A nanobody against a Paenibacillus phage ABA sandwich domain

The binder covers a mostly helical surface of its target, a phage ABA sandwich domain-containing protein from Paenibacillus. Acidic side chains lie there among hydrophobic ones, with loops alongside. Structures and outcomes are all computed, so every statement about binding is a prediction from a modeled interface.

Target: MTQVQNMTDQQLNRALAVLMYNARVCGRDTDSRVVIMGDFGEYNTHPLTGGWRTAVWRATEEEAWADIPNYSGDPAASLEVQAAAIAKDVDAYLSNLFDETCDPDKPIWTSKVVGRMMTASHRERAMAAYQVLKDHTATGYA

Starting nanobody: QVQLVETGGGLVQPGGSLRLSCTASGFDFSIVHMTWYRQAPGKQRELVAVIRSRTGKANYTDSVRGRFTISRDNTKNMVYLQMNSLKPEDTAVYYCNVLFSDSWGQGTQVTVSS

In silico complex, binder last:
Amino acid sequence: MTQVQNMTDQQLNRALAVLMYNARVCGRDTDSRVVIMGDFGEYNTHPLTGGWRTAVWRATEEEAWADIPNYSGDPAASLEVQAAAIAKDVDAYLSNLFDETCDPDKPIWTSKVVGRMMTASHRERAMAAYQVLKDHTATGYA
Amino acid sequence: QVQLVETGGGLVQPGGSLRLSCTASGFDFSIVHMTWYRQAPGKQRELVAVIRSRTGKANYTDSVRGRFTISRDNTKNMVYLQMNSLKPEDTAVYYCNVLFSDSWGQGTQVTVSS
Repeated sequence: MTQVQNMTDQQLNRALAVLMYNARVCGRDTDSRVVIMGDFGEYNTHPLTGGWRTAVWRATEEEAWADIPNYSGDPAASLEVQAAAIAKDVDAYLSNLFDETCDPDKPIWTSKVVGRMMTASHRERAMAAYQVLKDHTATGYA
Repeated sequence: QVQLVETGGGLVQPGGSLRLSCTASGFDFSIVHMTWYRQAPGKQRELVAVIRSRTGKANYTDSVRGRFTISRDNTKNMVYLQMNSLKPEDTAVYYCNVLFSDSWGQGTQVTVSS
């Protein structure tokens, strides 16, 4: 089992938000927190989502992090991170998705393998995408 | 540019063995899965084996399981196919590639006949 497979959905979603949009916590008061995503001057809200639809200030960082996009569980969010990973390195993405979807102990069937990969869950896509984006941050590949 | 160079093919009798080698360049070998395919005359190219980049764990098609072994050396950007107990139906041109990639080398001919 790879390290990414042991991540909770929230851990995976946070890591993807960081890799995709430089997600980070912003505070207004001692008990008001929000996660902001993207490039920012002096503003603390991100329009990715309209973004978070409205800025909802939370009492704690943990509560604020719970408002980020659900890359591992929401169809549109999972496809967004898949598209970003493919743009970086389609061969690495497909290798990672193969790992997440195909049983290492079963025979290879090309059409059944492709079918299983095409029906990958939102979490499987997010995990495969995370590994590409993480690896390319470390290697400097475009 | 992606380059894949297969070597090690030849003529062998049934029951014999061959070891194929593949040298890869032009991409980050360490983060992609590598494969061997084969194509017999008049047939479609078929996947034979895959080896994972991170774990080194391999999968095989049923017709070669127990007889063929795929391996890789990430320090040399090489992938290998050890073929034992060869049968006439293993006669084909063998190609290495990145999993699902369409960048092909010239392949190496394996002929198994008495």

Numbering is sequential along each chain, with no antibody scheme. Replaced residues belong to the binder, and the residues they touch belong to the target. Each trial modifies the baseline, the best design so far.

Trial 1 combines F27I in CDR1 with R54A and N59R in CDR2. F27 has no steady contact, R54 meets Q131 and forms a salt bridge with D135, and N59 touches I108 and hydrogen-bonds to the P104 backbone. The combination is likely very detrimental to binding. No reliable pose emerges; losing the salt bridge may contribute.

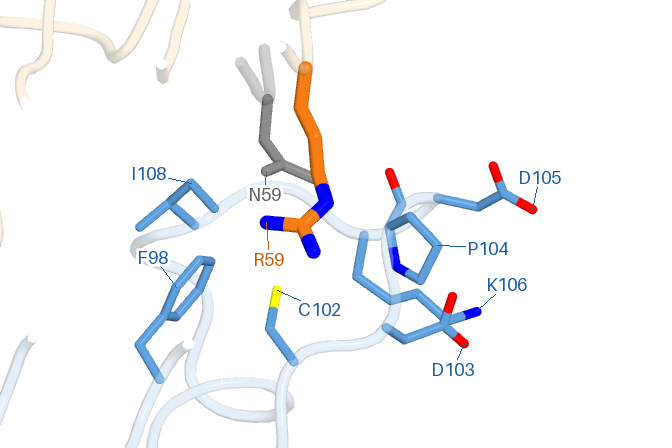
N59R near target P104, D105 and I108, with the old side chain gray, the new one orange and target residues blue. Only one of the repeated predictions is pictured each time, with dashes for its possible hydrogen bonds; the discussion ignores those that don't recur across predictions.

Trial 2 makes D28R at a CDR1 position lacking steady contacts. The variant is predicted to associate more readily than the baseline. R28 hydrogen-bonds to the D135 backbone, and removing a negative charge near an acidic surface plausibly helps too. D28R is carried forward.

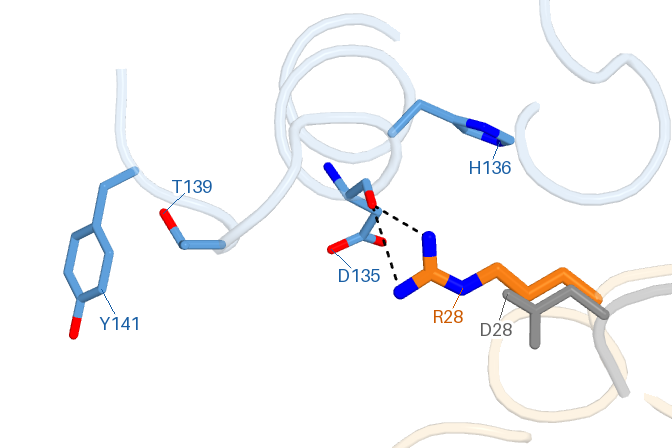
D28R near target D135, H136 and Y141.

Trial 3 combines R28F, R52M in CDR2 and S101N in CDR3. R28 bonds to the D135 backbone, R52 lies against F98 and P104 and pairs with D99, and S101 grazes D91. By the model's reckoning, this is a stronger binder. The pose shifts: F28 rests against D135, H136 and Y141, M52 keeps F98 and P104 without the salt bridge, and N101 hydrogen-bonds to D91. The new packing and bond may outweigh the lost charge pair. All three replacements enter the baseline.

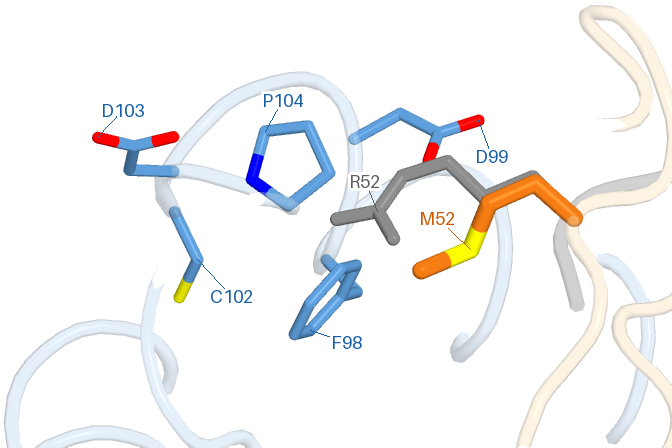
R52M near target F98, D99 and P104.

Trial 4 makes G26L, F27T and H33R in CDR1. G26 brushes Y141, the F27 backbone bonds to it, and H33 hydrogen-bonds to S95 and D99. The set seems to hurt predicted binding badly. The model cannot place the binder confidently, perhaps because long arginine cannot reproduce histidine's close bonds.

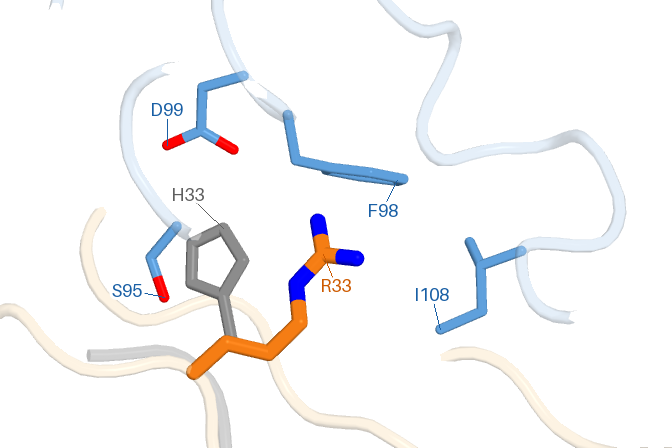
H33R laid onto the baseline pose, near target S95, F98 and D99.

Trial 5 combines F28M, N59S and, in CDR3, L99S. F28 lies against D135, H136 and Y141, N59 bonds to the backbones of P104 and K106, and L99 grazes I108. These replacements are likely very harmful to binding. M28 touches H136 and T139, S59 touches P107, and S99 meets W109. The new contacts apparently cannot make up for the ring and the backbone bonds.

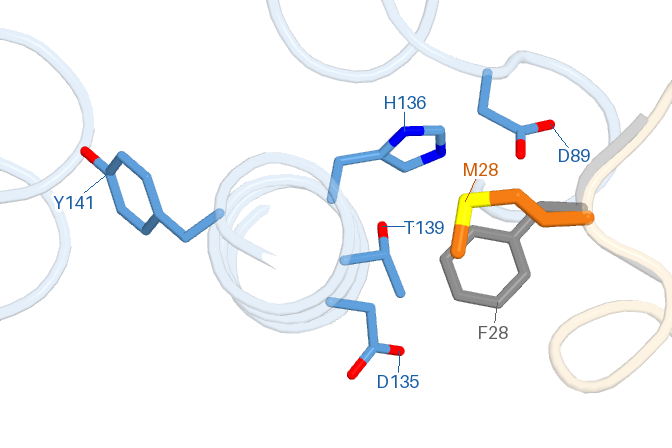
F28M near target H136, T139 and Y141.

Trial 6 makes V32I, R54Q and N59T. V32, in CDR1, sits against D91 and A92, R54 bonds to N96 and pairs with D135, and N59 holds the target loop's backbone. The variant is expected to associate far less readily. It has no dependable pose, and added bulk, lost charge or lost bonds could each be responsible.

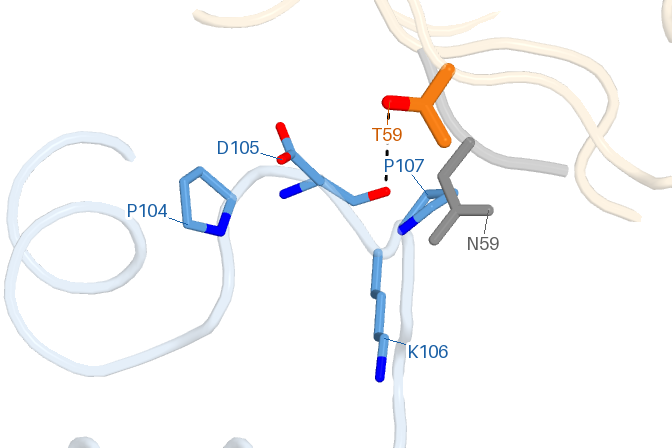
N59T near target P104, D105 and K106.

Trial 7 combines F27S, F28N and, in CDR3, V98Y. Both phenylalanines contact Y141, and V98 touches D91. The model rates this a much weaker binder. No convincing pose forms, possibly because CDR1 loses two rings while CDR3 must accommodate a new one.

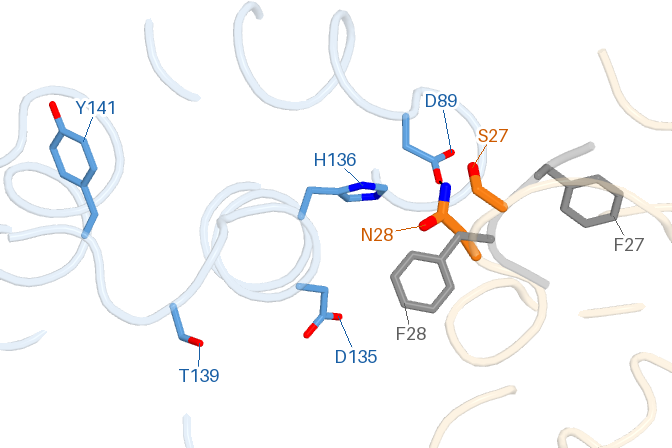
F27S and F28N near target D135, H136 and Y141.

Trial 8 makes F28Y, I31K and V50L. F28 occupies its site by H136, I31 in CDR1 touches A92 and D135, and V50 in CDR2 touches I108. Together they seem to hurt predicted binding. Y28 meets A138 and Y141, L50 adds F98, and K31 forms a salt bridge with D135 while binder R54 loses its own. The lysine may simply compete for an acid that is already paired.

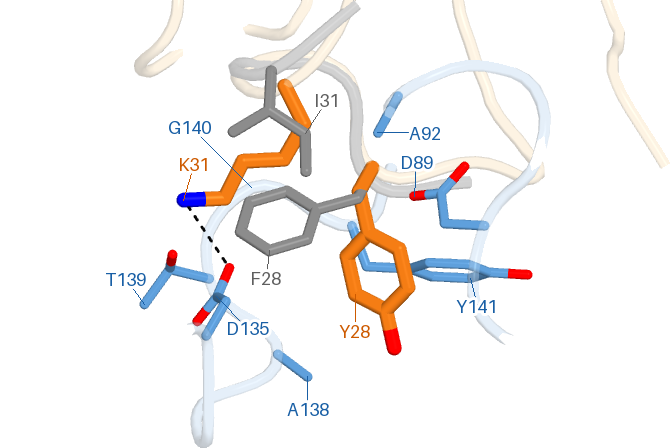
F28Y and I31K near target A92, D135, A138 and Y141.

Trial 9 combines F28Y, V32T and R54K, at positions contacting H136, A92 and D135, respectively, among others. The combination is likely to impair binding severely. No trustworthy pose remains to explain why, although each replacement looks conservative.

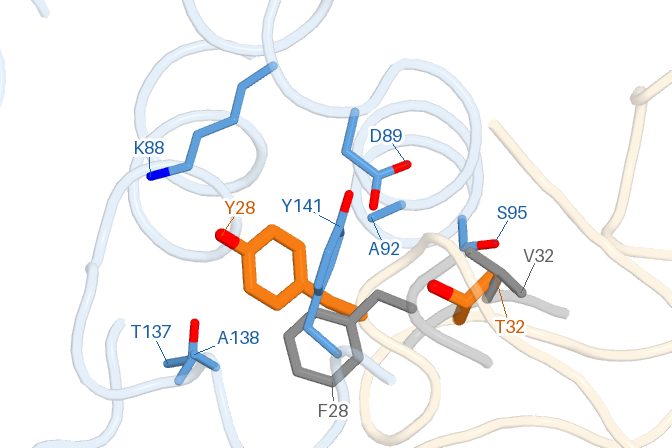
F28Y and V32T near target A92, A138 and Y141.

Trial 10 makes V32A alone, trimming the side chain that sits against D91 and A92. The variant is predicted to associate much less readily. The binder finds no settled pose, suggesting that valine's methyl groups help seat CDR1 on the helix.

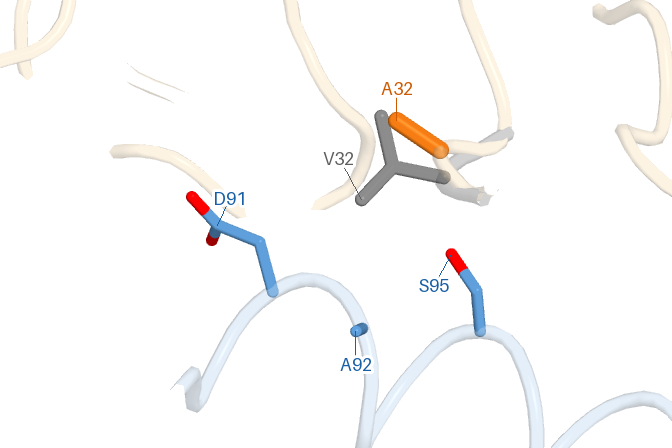
V32A laid onto the baseline pose, near target D91, A92 and S95.

Trial 11 combines F28D, K57R and L99M. F28 lies against D135, H136 and Y141, K57 in CDR2 pairs with D105, and L99 grazes I108. By the model's reckoning, the variant is weaker. R57 keeps the salt bridge and adds P104, and M99 reaches F98, but D28 only brushes H136. Lost aromatic packing may outweigh the gains.

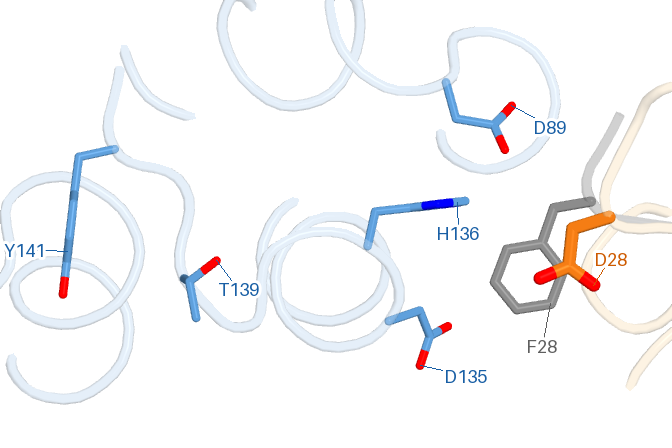
F28D near target D135, H136 and Y141.

Trial 12 makes V32R, replacing the valine against D91 and A92. It seems to hurt predicted binding greatly. Despite the neighboring acid, no reliable pose appears. Since both alanine and arginine fare poorly, the site probably demands a close fit.

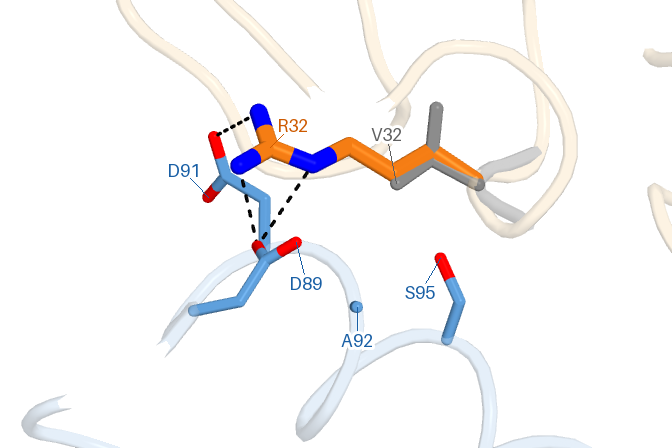
V32R near target D89, D91 and A92.

Trial 13 makes I31T, where isoleucine touches A92 and D135. The replacement is likely detrimental to binding. T31 retains only D135, and binder F28 loses its contact with that residue. Isoleucine may both cover A92 and support the nearby ring.

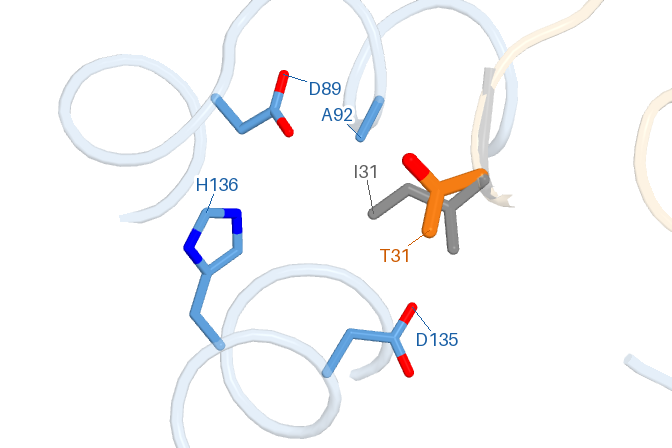
I31T near target A92, D135 and H136.

Trial 14 combines F28D, I31S and M52R. F28 and I31 both touch D135, and M52 lies against F98 and P104. The variant is expected to associate less readily. R52 regains the D99 salt bridge, but D28 approaches the like-charged D89, S31 makes only glancing contacts, and binder R54 loses its pairing with D135. Repulsion and thinner packing plausibly dominate.

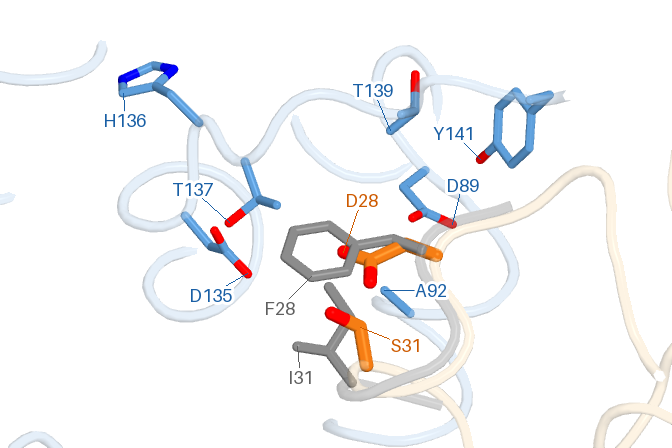
F28D and I31S near target D89, A92 and D135.

Trial 15 makes F27L, F28D and I31L. Both phenylalanines contact Y141, and I31 touches A92 and D135. The model judges this a weaker binder. L31 preserves those contacts, but L27 has no steady partner and D28 keeps only Y141, so the loop's hold probably loosens.

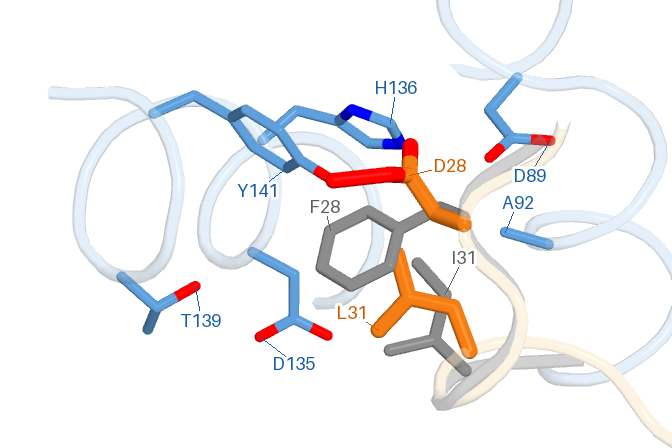
I31L and F28D near target A92, D135 and Y141.

Trial 16 combines G26N, V32E and, in CDR3, F100Y. G26 brushes Y141, V32 sits against D91 and A92, and F100 nestles among L94, F98 and M117. The set seems very damaging to predicted binding. There is no dependable pose; an acid beside D91 and a hydroxyl in a hydrophobic patch are both plausible causes.

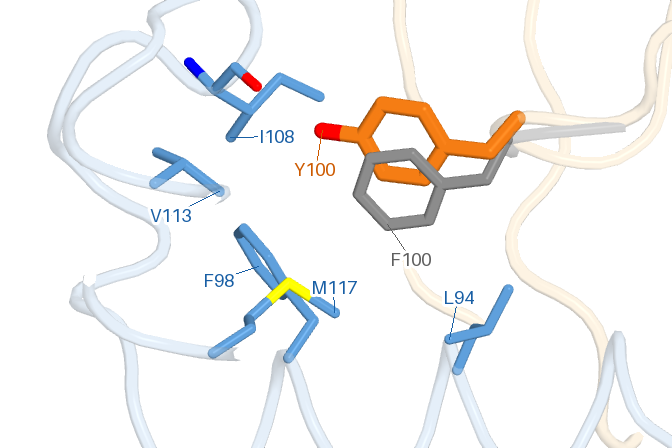
F100Y laid onto the baseline pose, near target L94, F98 and M117.

Trial 17 makes F28D alone, removing the ring from D135, H136 and Y141. Relative to the baseline, this is likely very detrimental to binding. D28 merely grazes D89, which supports a preference for a ring over an acid here. The contacts do not explain why the combinations containing F28D suffer less.

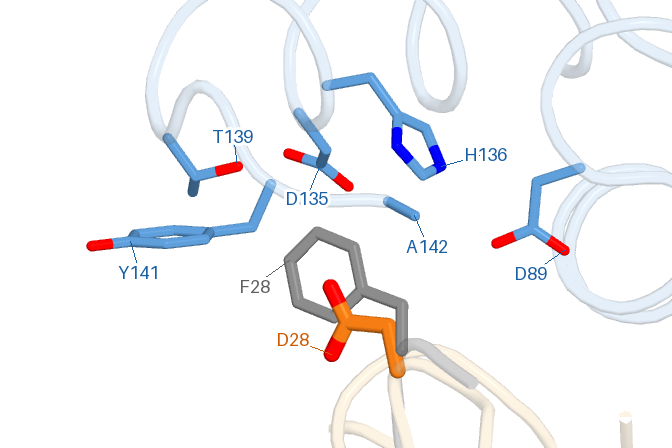
F28D near target D89, D135, H136 and Y141.

The best design overall comes from trial 3 and differs from the start by D28F, R52M and S101N. It is predicted to bind far better than the start, with moderate confidence in its interface.

Final nanobody: QVQLVETGGGLVQPGGSLRLSCTASGFFFSIVHMTWYRQAPGKQRELVAVIMSRTGKANYTDSVRGRFTISRDNTKNMVYLQMNSLKPEDTAVYYCNVLFNDSWGQGTQVTVSS

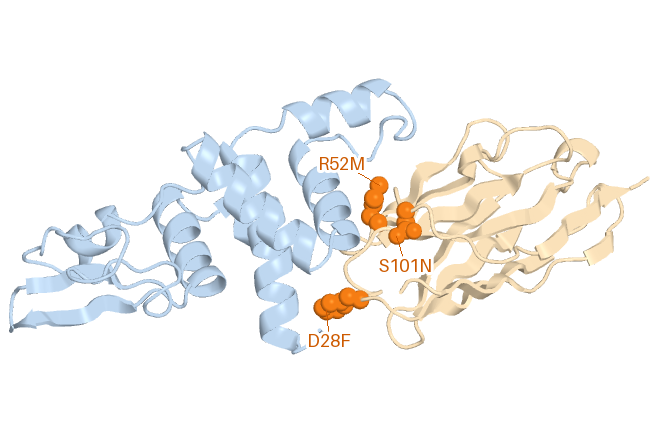
The final complex, with the target pale blue, the binder pale orange and side chains differing from the start as orange spheres.

The predictions favor close packing by CDR1, and single replacements give the clearest evidence: phenylalanine at binder position 28 against target H136 and Y141, isoleucine at 31 over A92, and valine at 32 against D91 and A92. They disfavor an acid at 28, threonine at 31, and either shrinking valine 32 or making it long and charged.

Elsewhere the evidence comes from combined replacements and the modeled contacts. The favored design sets hydrophobic M52 and F100 against target F98, and V50 and framework L47 against I108. It answers target D135 and D105 with the positive charges of R54 and K57. Its hydrogen bonds run from H33 to target S95 and D99, from N59 to the loop backbone, and from N101 to D91. The predictions favor preserving this fit over adding positive charge merely because an acid is nearby.